# Substitutions in a helical minibinder against a fungal TUDOR domain

The target is the hypervirulence associated protein TUDOR domain-containing protein from Agaricomycetes: MSDYKKGDRVEYRPIGGSSDNVAHSVGTITGTVQEEGVDKYTIRNENTGKETTYQAMNIVGKTSDK

The starting design is an 86-residue minibinder: SLEARRLKRELEILLMELQDAIQHMKNARGQPAKARGFVREYMRLRRKFLRIYRRWRRIASRREVRGIRREFLTIRRYFLIALRQL

Computed backbone of the complex, before any changes:
Amino acid sequence: MSDYKKGDRVEYRPIGGSSDNVAHSVGTITGTVQEEGVDKYTIRNENTGKETTYQAMNIVGKTSDK
Amino acid sequence: SLEARRLKRELEILLMELQDAIQHMKNARGQPAKARGFVREYMRLRRKFLRIYRRWRRIASRREVRGIRREFLTIRRYFLIALRQL
Repeated sequence: MSDYKKGDRVEYRPIGGSSDNVAHSVGTITGTVQEEGVDKYTIRNENTGKETTYQAMNIVGKTSDK
Repeated sequence: SLEARRLKRELEILLMELQDAIQHMKNARGQPAKARGFVREYMRLRRKFLRIYRRWRRIASRREVRGIRREFLTIRRYFLIALRQL
């Protein structure tokens, strides 16, 4: 059971699957919400500053804070 | 060159913004006016991307051009899928 929380820095795939040749994004979780029984995470992209909501399946994992 | 590196960074940021716009479209399913707003945002970002891409490709290596082009085309494929599902 994947537990991400506000403040976590994560690597994620905004679109596509693990086999696609599209660069991953990095961002910070700014909030969580549950919709239709699914946990979703609002993530602020650290390069664009924009917030977008994703499912846990979009998140690759936590990443180091540098 | 310094100019090529600067333009490539702009393209990379635009690729991220294009992906964010697609996810906003998907999140707005069932809200047609909101979804159409994000479609317009995607189209605006695409125009800016193509303008910069055309300048950049003239001074970038073939390998780098192929990489950026491939990424853009992959993103466009996901845009078209998302658009059909609105």

All structures and binding outcomes here are computed, not measured.

The site combines strand and loop surfaces. Binder helix 1 runs past target Asn47 and Thr48 and along the strand carrying Lys50, Thr52, Thr53 and Tyr54. Helix 3 meets the target loop containing Ile15, Gly16, Asp20 and Val22, and both helices touch Ile15. Each design is compared with the baseline, meaning the best design up to that point.

## Arg9→Tyr

Arg9→Tyr likely leaves complex formation about where it was. On helix 1, the arginine hydrogen-bonds to target Asn47. The tyrosine variant cannot be placed reliably on the target, so we cannot tell what replaces that bond, and the tie deserves caution. The starting design remains the baseline.

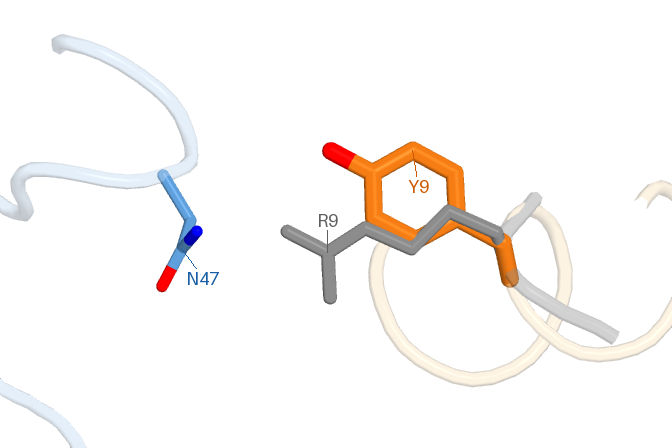
Arg9→Tyr beside target Asn47, with the old side chain in gray, the new one in orange and the target in blue. Here and below, any dashes link polar atoms that lie close in one sampled model; some don't hold up in repeat predictions, and the text doesn't count them.

## Glu17→Leu

With Glu17→Leu, predicted binding appears enhanced. This helix 1 glutamate rests against target Thr48 and forms a salt bridge with Lys50. Leucine gives up the charge but lies against both, suggesting that covering the threonine methyl and lysine methylenes is worth more than the ion pair. Elsewhere, binder Ile13 now touches target Asn47, and binder Glu71 hydrogen-bonds to the backbone of target Ala23. Leu17 enters the baseline.

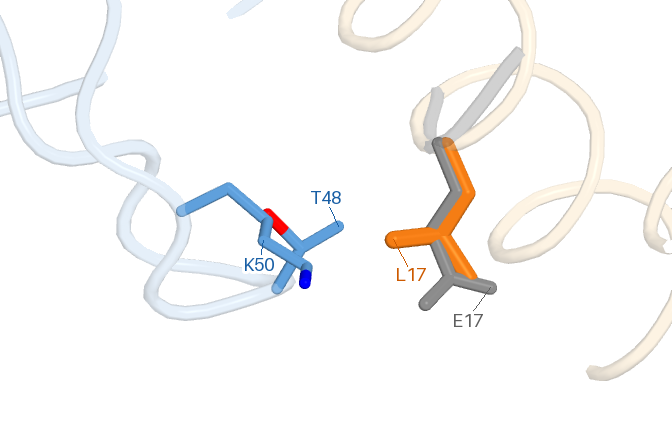
Glu17→Leu with target Thr48 and Lys50.

## Ile22→Met

The binder with Ile22→Met is predicted to be a far weaker hit than the baseline. Ile22, on helix 1, makes a hydrophobic contact with target Ile15, and with methionine no dependable binding mode emerges. Hydrophobicity alone seems insufficient: the compact, branched shape may matter. Ile22 stays.

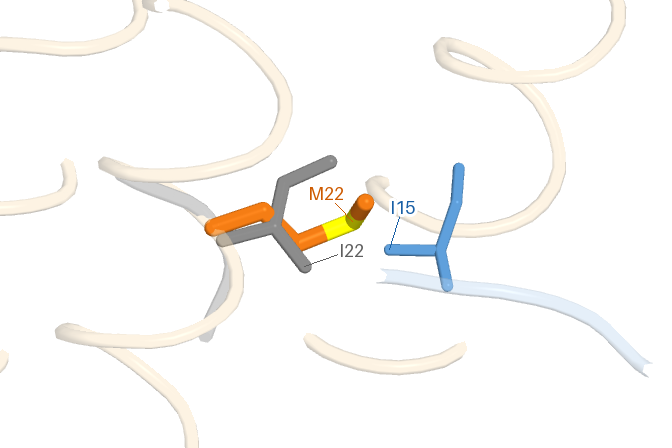
Ile22→Met with target Ile15.

## Ile75→Met

After Ile75→Met, modelled binding is sharply reduced. Ile75 reaches the same target Ile15 from helix 3, and again the methionine complex is too uncertain to interpret. A reasonable inference is that the two binder isoleucines form a snug seat for Ile15 that a longer, more flexible chain spoils. Ile75 is retained.

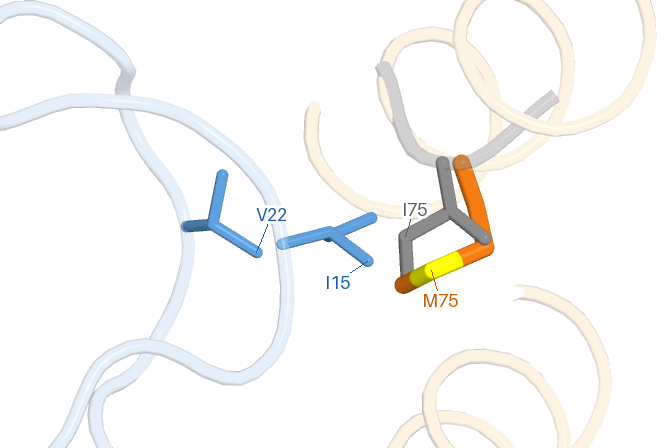
Ile75→Met with target Ile15 and Val22.

## Asp20→Glu

Asp20→Glu in the binder is predicted to favor complex formation. This helix 1 aspartate hydrogen-bonds to target Tyr54 in the starting design, but in the current baseline it only leans on Lys50. Glutamate hydrogen-bonds to target Asn45 and Thr48 and also rests against Thr48. The extra methylene probably brings the carboxylate within reach of those donors. Binder Ile13 loses touch with target Asn47, as does binder Arg70 with target Asn21, but Glu20 is carried forward alongside Leu17.

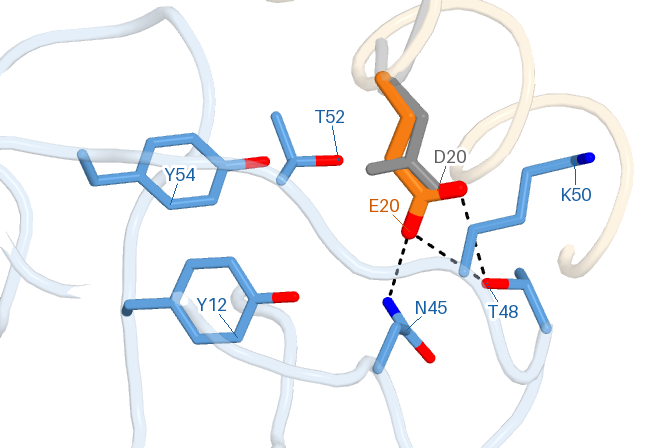
Binder Asp20→Glu among target Tyr12, Asn45, Thr48, Lys50, Thr52 and Tyr54.

## Glu20→Ile

In the presence of Glu20→Ile, computed binding appears greatly diminished. An isoleucine side chain cannot make glutamate's hydrogen bonds to target Asn45 and Thr48, and the variant finds no convincing position on the target. A branched hydrocarbon presumably suits this polar patch poorly. Glu20 stays.

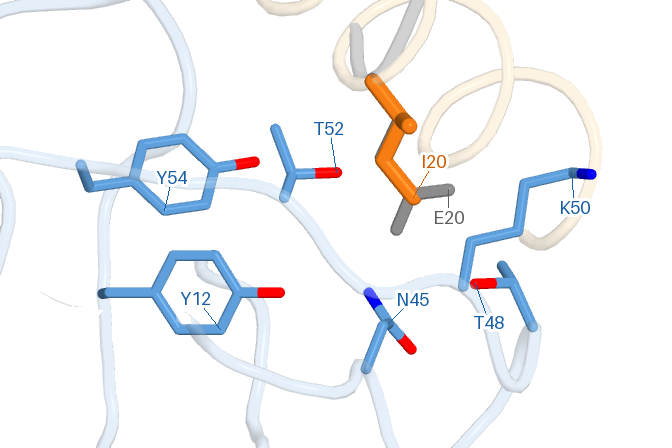
Glu20→Ile, overlaid on the earlier design's pose, near target Asn45, Thr48, Lys50 and Tyr54.

## Arg77→Phe

The binder with Arg77→Phe is expected to be a hit comparable to the baseline. Arg77, on helix 3, forms a salt bridge with target Asp20 in the starting design, but by now has no persistent partner. Phenylalanine finds none either, which may explain the indifference. Binder Arg70 regains its contact with target Asn21, and the substitution is not kept.

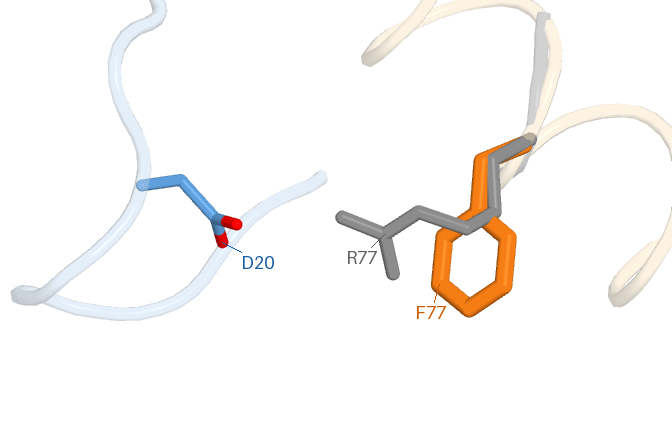
Arg77→Phe with target Asp20.

## Met16→Gln

Met16→Gln likely leaves complex formation unaffected. The helix 1 methionine lies over target Asn47 and Thr48, whereas glutamine hydrogen-bonds to Asn45 and Asn47. This looks like an even trade of packing for polar contacts, perhaps because an amide must shed water to make its bonds. The baseline keeps Met16.

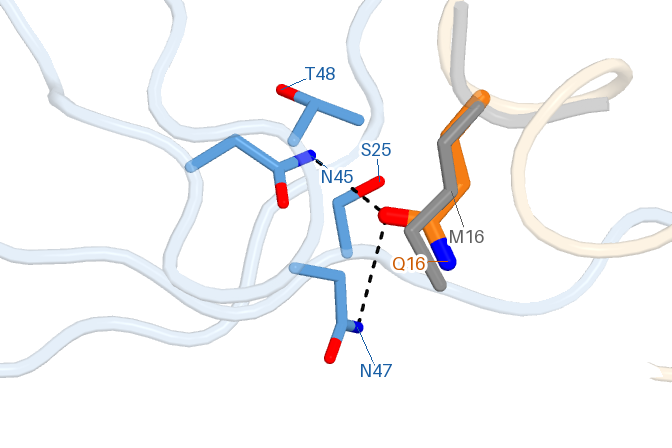
Met16→Gln with target Ser25, Asn45, Asn47 and Thr48.

## Gln19→Ile

Predicted binding after Gln19→Ile is reduced. From helix 1, glutamine sits against target Pro14 and Ile15. Isoleucine preserves those contacts and adds target Val22, but binder Ile75 loses its hold on Ile15. The branched newcomer may disturb the packing around Ile15, gaining one contact at the expense of a more useful one. Gln19 remains.

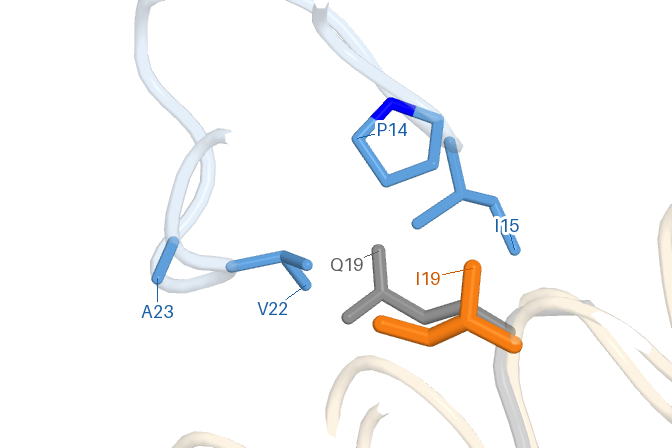
Gln19→Ile with target Pro14, Ile15, Val22 and Ala23.

## Tyr78→Leu

With Tyr78→Leu, modelled binding appears severely diminished. The helix 3 tyrosine covers target Ile15 and Gly16, while the leucine variant yields no trustworthy complex. Glycine leaves the loop backbone accessible to a flat ring, and the smaller, nonplanar leucine probably cannot cover that surface. Tyr78 is retained.

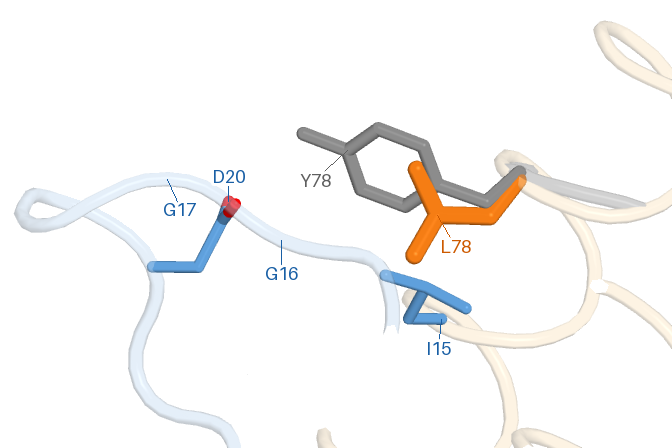
Tyr78→Leu, overlaid on the earlier design's pose, with target Ile15, Gly16, Gly17 and Asp20.

## Leu14→Ala

The binder with Leu14→Ala is predicted to match the baseline. Neither side chain at this helix 1 position engages the target consistently, so trimming it plausibly costs the interface little. A new contact between binder Thr74 and target Asp20 brings no evident advantage, and Leu14 stays.

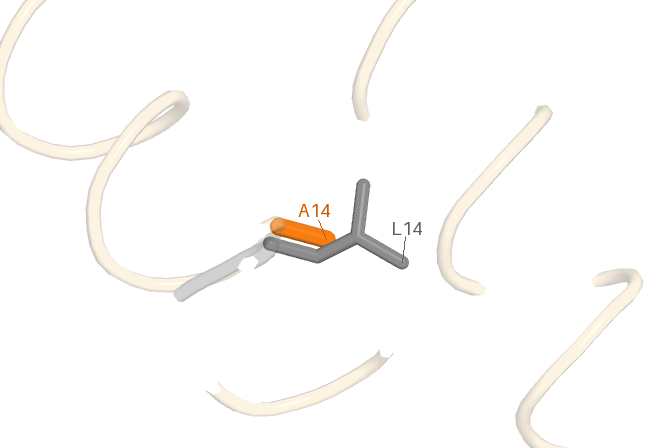
Leu14→Ala, with no target residue near enough to be drawn.

## Asn27→Gln

After Asn27→Gln, computed binding is reduced. Both amides hydrogen-bond from helix 1 to the backbone of target Thr53, and the variant adds a contact between binder Thr74 and target Asp20, so the contacts do not explain the loss. Possibly the longer chain gives up more freedom to make the same bond. Asn27 is kept.

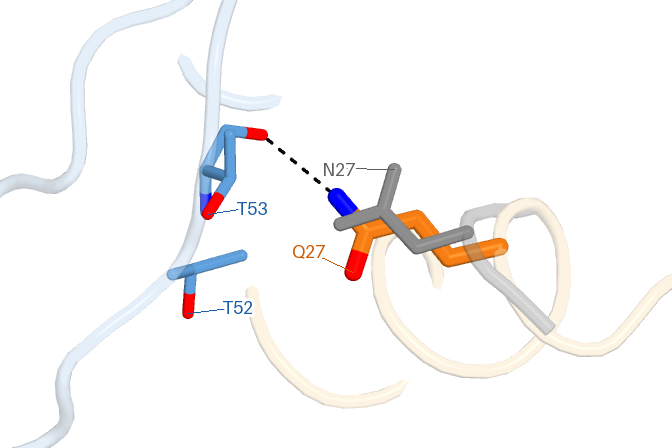
Asn27→Gln with target Thr52 and Thr53.

## Thr74→Glu

Thr74→Glu likely makes little difference to complex formation. On helix 3, threonine touches target Val22. Glutamate keeps that contact, extends to target Ser19 and Asn21, and hydrogen-bonds to Ser19, while binder Glu71 also meets Asn21. The cost of ordering and desolvating a long, charged side chain may cancel these additions. The baseline is unchanged.

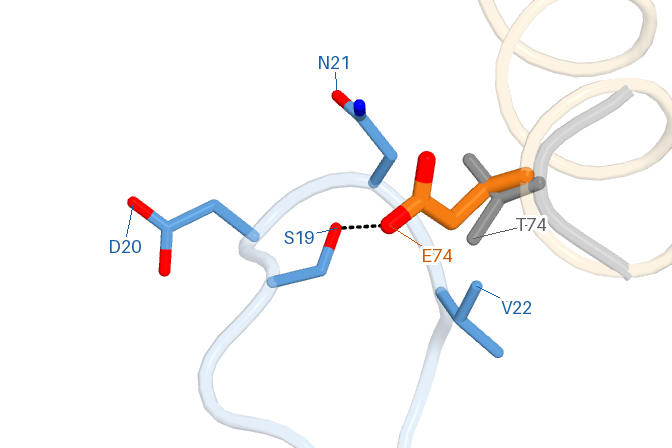
Thr74→Glu with target Ser19, Asp20, Asn21 and Val22.

## Glu71→Asp

In the presence of Glu71→Asp, predicted binding appears diminished. The helix 3 glutamate lies along target Val22 and hydrogen-bonds to the Ala23 backbone. Aspartate only grazes Asn21, Val22 and Ala23. Since the charge is the same, lost reach is the likely cause. Glu71 stays.

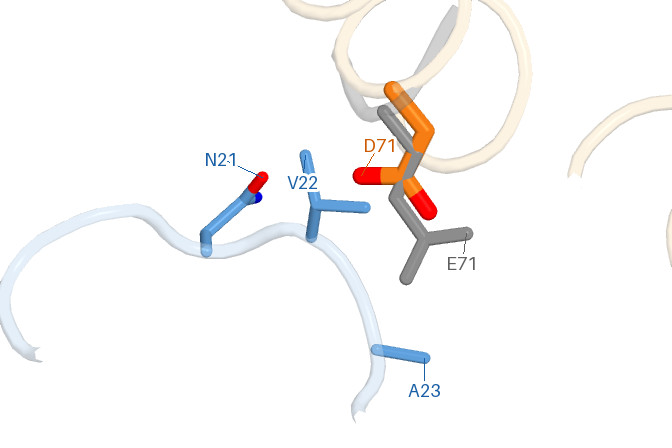
Glu71→Asp with target Asn21, Val22 and Ala23.

## His24→Asn

The binder with His24→Asn is predicted to be a stronger hit than the baseline. Histidine, on helix 1, hydrogen-bonds to the target Glu51 backbone and to Thr52, against which it also rests. Asparagine merely brushes Thr52, so the contacts do not account for the gain. The smaller residue might let the rest of the interface settle better, but that is conjecture. Asn24 joins Leu17 and Glu20 in the baseline.

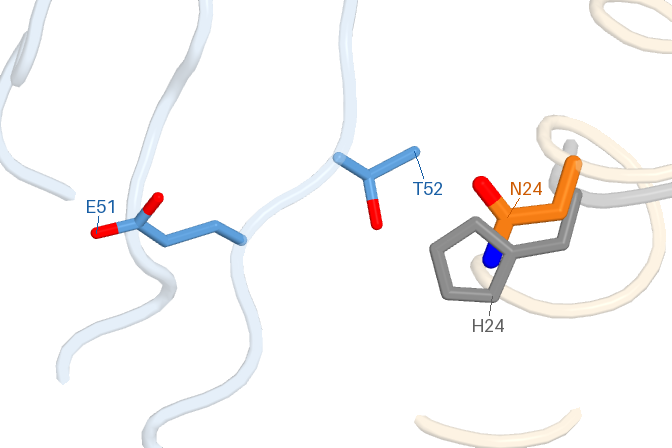
His24→Asn with target Glu51 and Thr52.

## Glu20→Leu

Modelled binding after Glu20→Leu is greatly reduced. Leucine removes the carboxylate that bonds to target Asn45 and Thr48, and the binder's placement becomes uncertain. Leucine suits a helix better than isoleucine does, so their shared outcome points to missing polar chemistry more than to β-branching. Glu20 is retained.

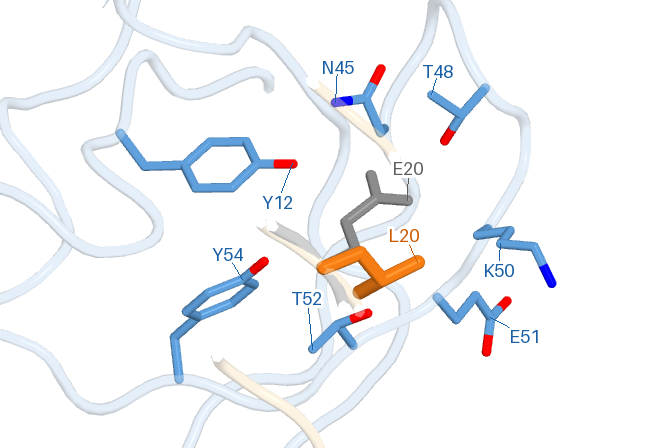
Glu20→Leu, overlaid on the earlier design's pose, near target Asn45, Thr48, Lys50 and Tyr54.

## The design with Glu17→Leu, Asp20→Glu and His24→Asn

The best design overall carries these three helix 1 substitutions: SLEARRLKRELEILLMLLQEAIQNMKNARGQPAKARGFVREYMRLRRKFLRIYRRWRRIASRREVRGIRREFLTIRRYFLIALRQL

It is predicted to bind far better than the starting design, and its interface is modelled with confidence.

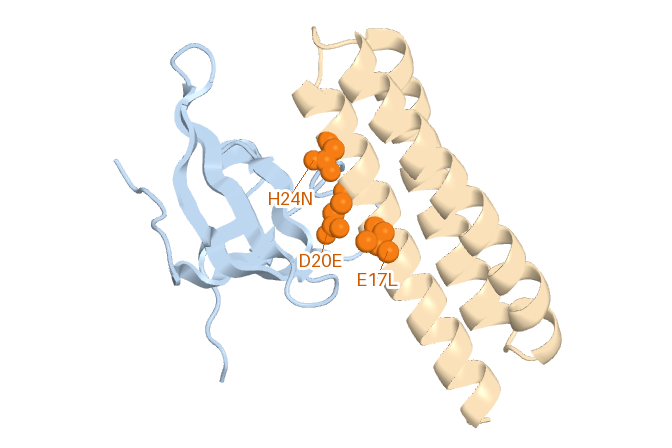
The whole final complex, with the target pale blue, the binder pale orange and the side chains that differ from the start as orange spheres.

## What this target wants from a binder

The predictions favor closely fitted packing around target Ile15, supplied by binder Gln19, Ile22, Ile75 and Tyr78. Shape seems to matter here: isoleucine is strongly preferred to methionine at 22 and 75, and the tyrosine ring to leucine at 78. In the final model that tyrosine also hydrogen-bonds to target Asp20. At 19, glutamine does better than the more hydrophobic isoleucine.

Around target Asn45, Thr48 and Lys50, they favor leucine at binder position 17 for nonpolar packing and glutamate at 20 for hydrogen bonding. Aspartate at 20 appears too short, and both hydrocarbons tried there fare far worse than glutamate. Bonds to the target backbone also seem to need a particular length: the longer glutamate at binder 71 for Ala23, but the shorter asparagine at binder 27 for Thr53. At binder 24, asparagine is preferred to histidine despite making little contact.

Binder positions 14, 16, 74 and 77 tolerate the substitutions tried without benefiting, as does 9, with less certainty. The predictions argue against reshaping the seat for target Ile15, putting a hydrophobic side chain at binder position 20, and assuming that an added contact is an improvement.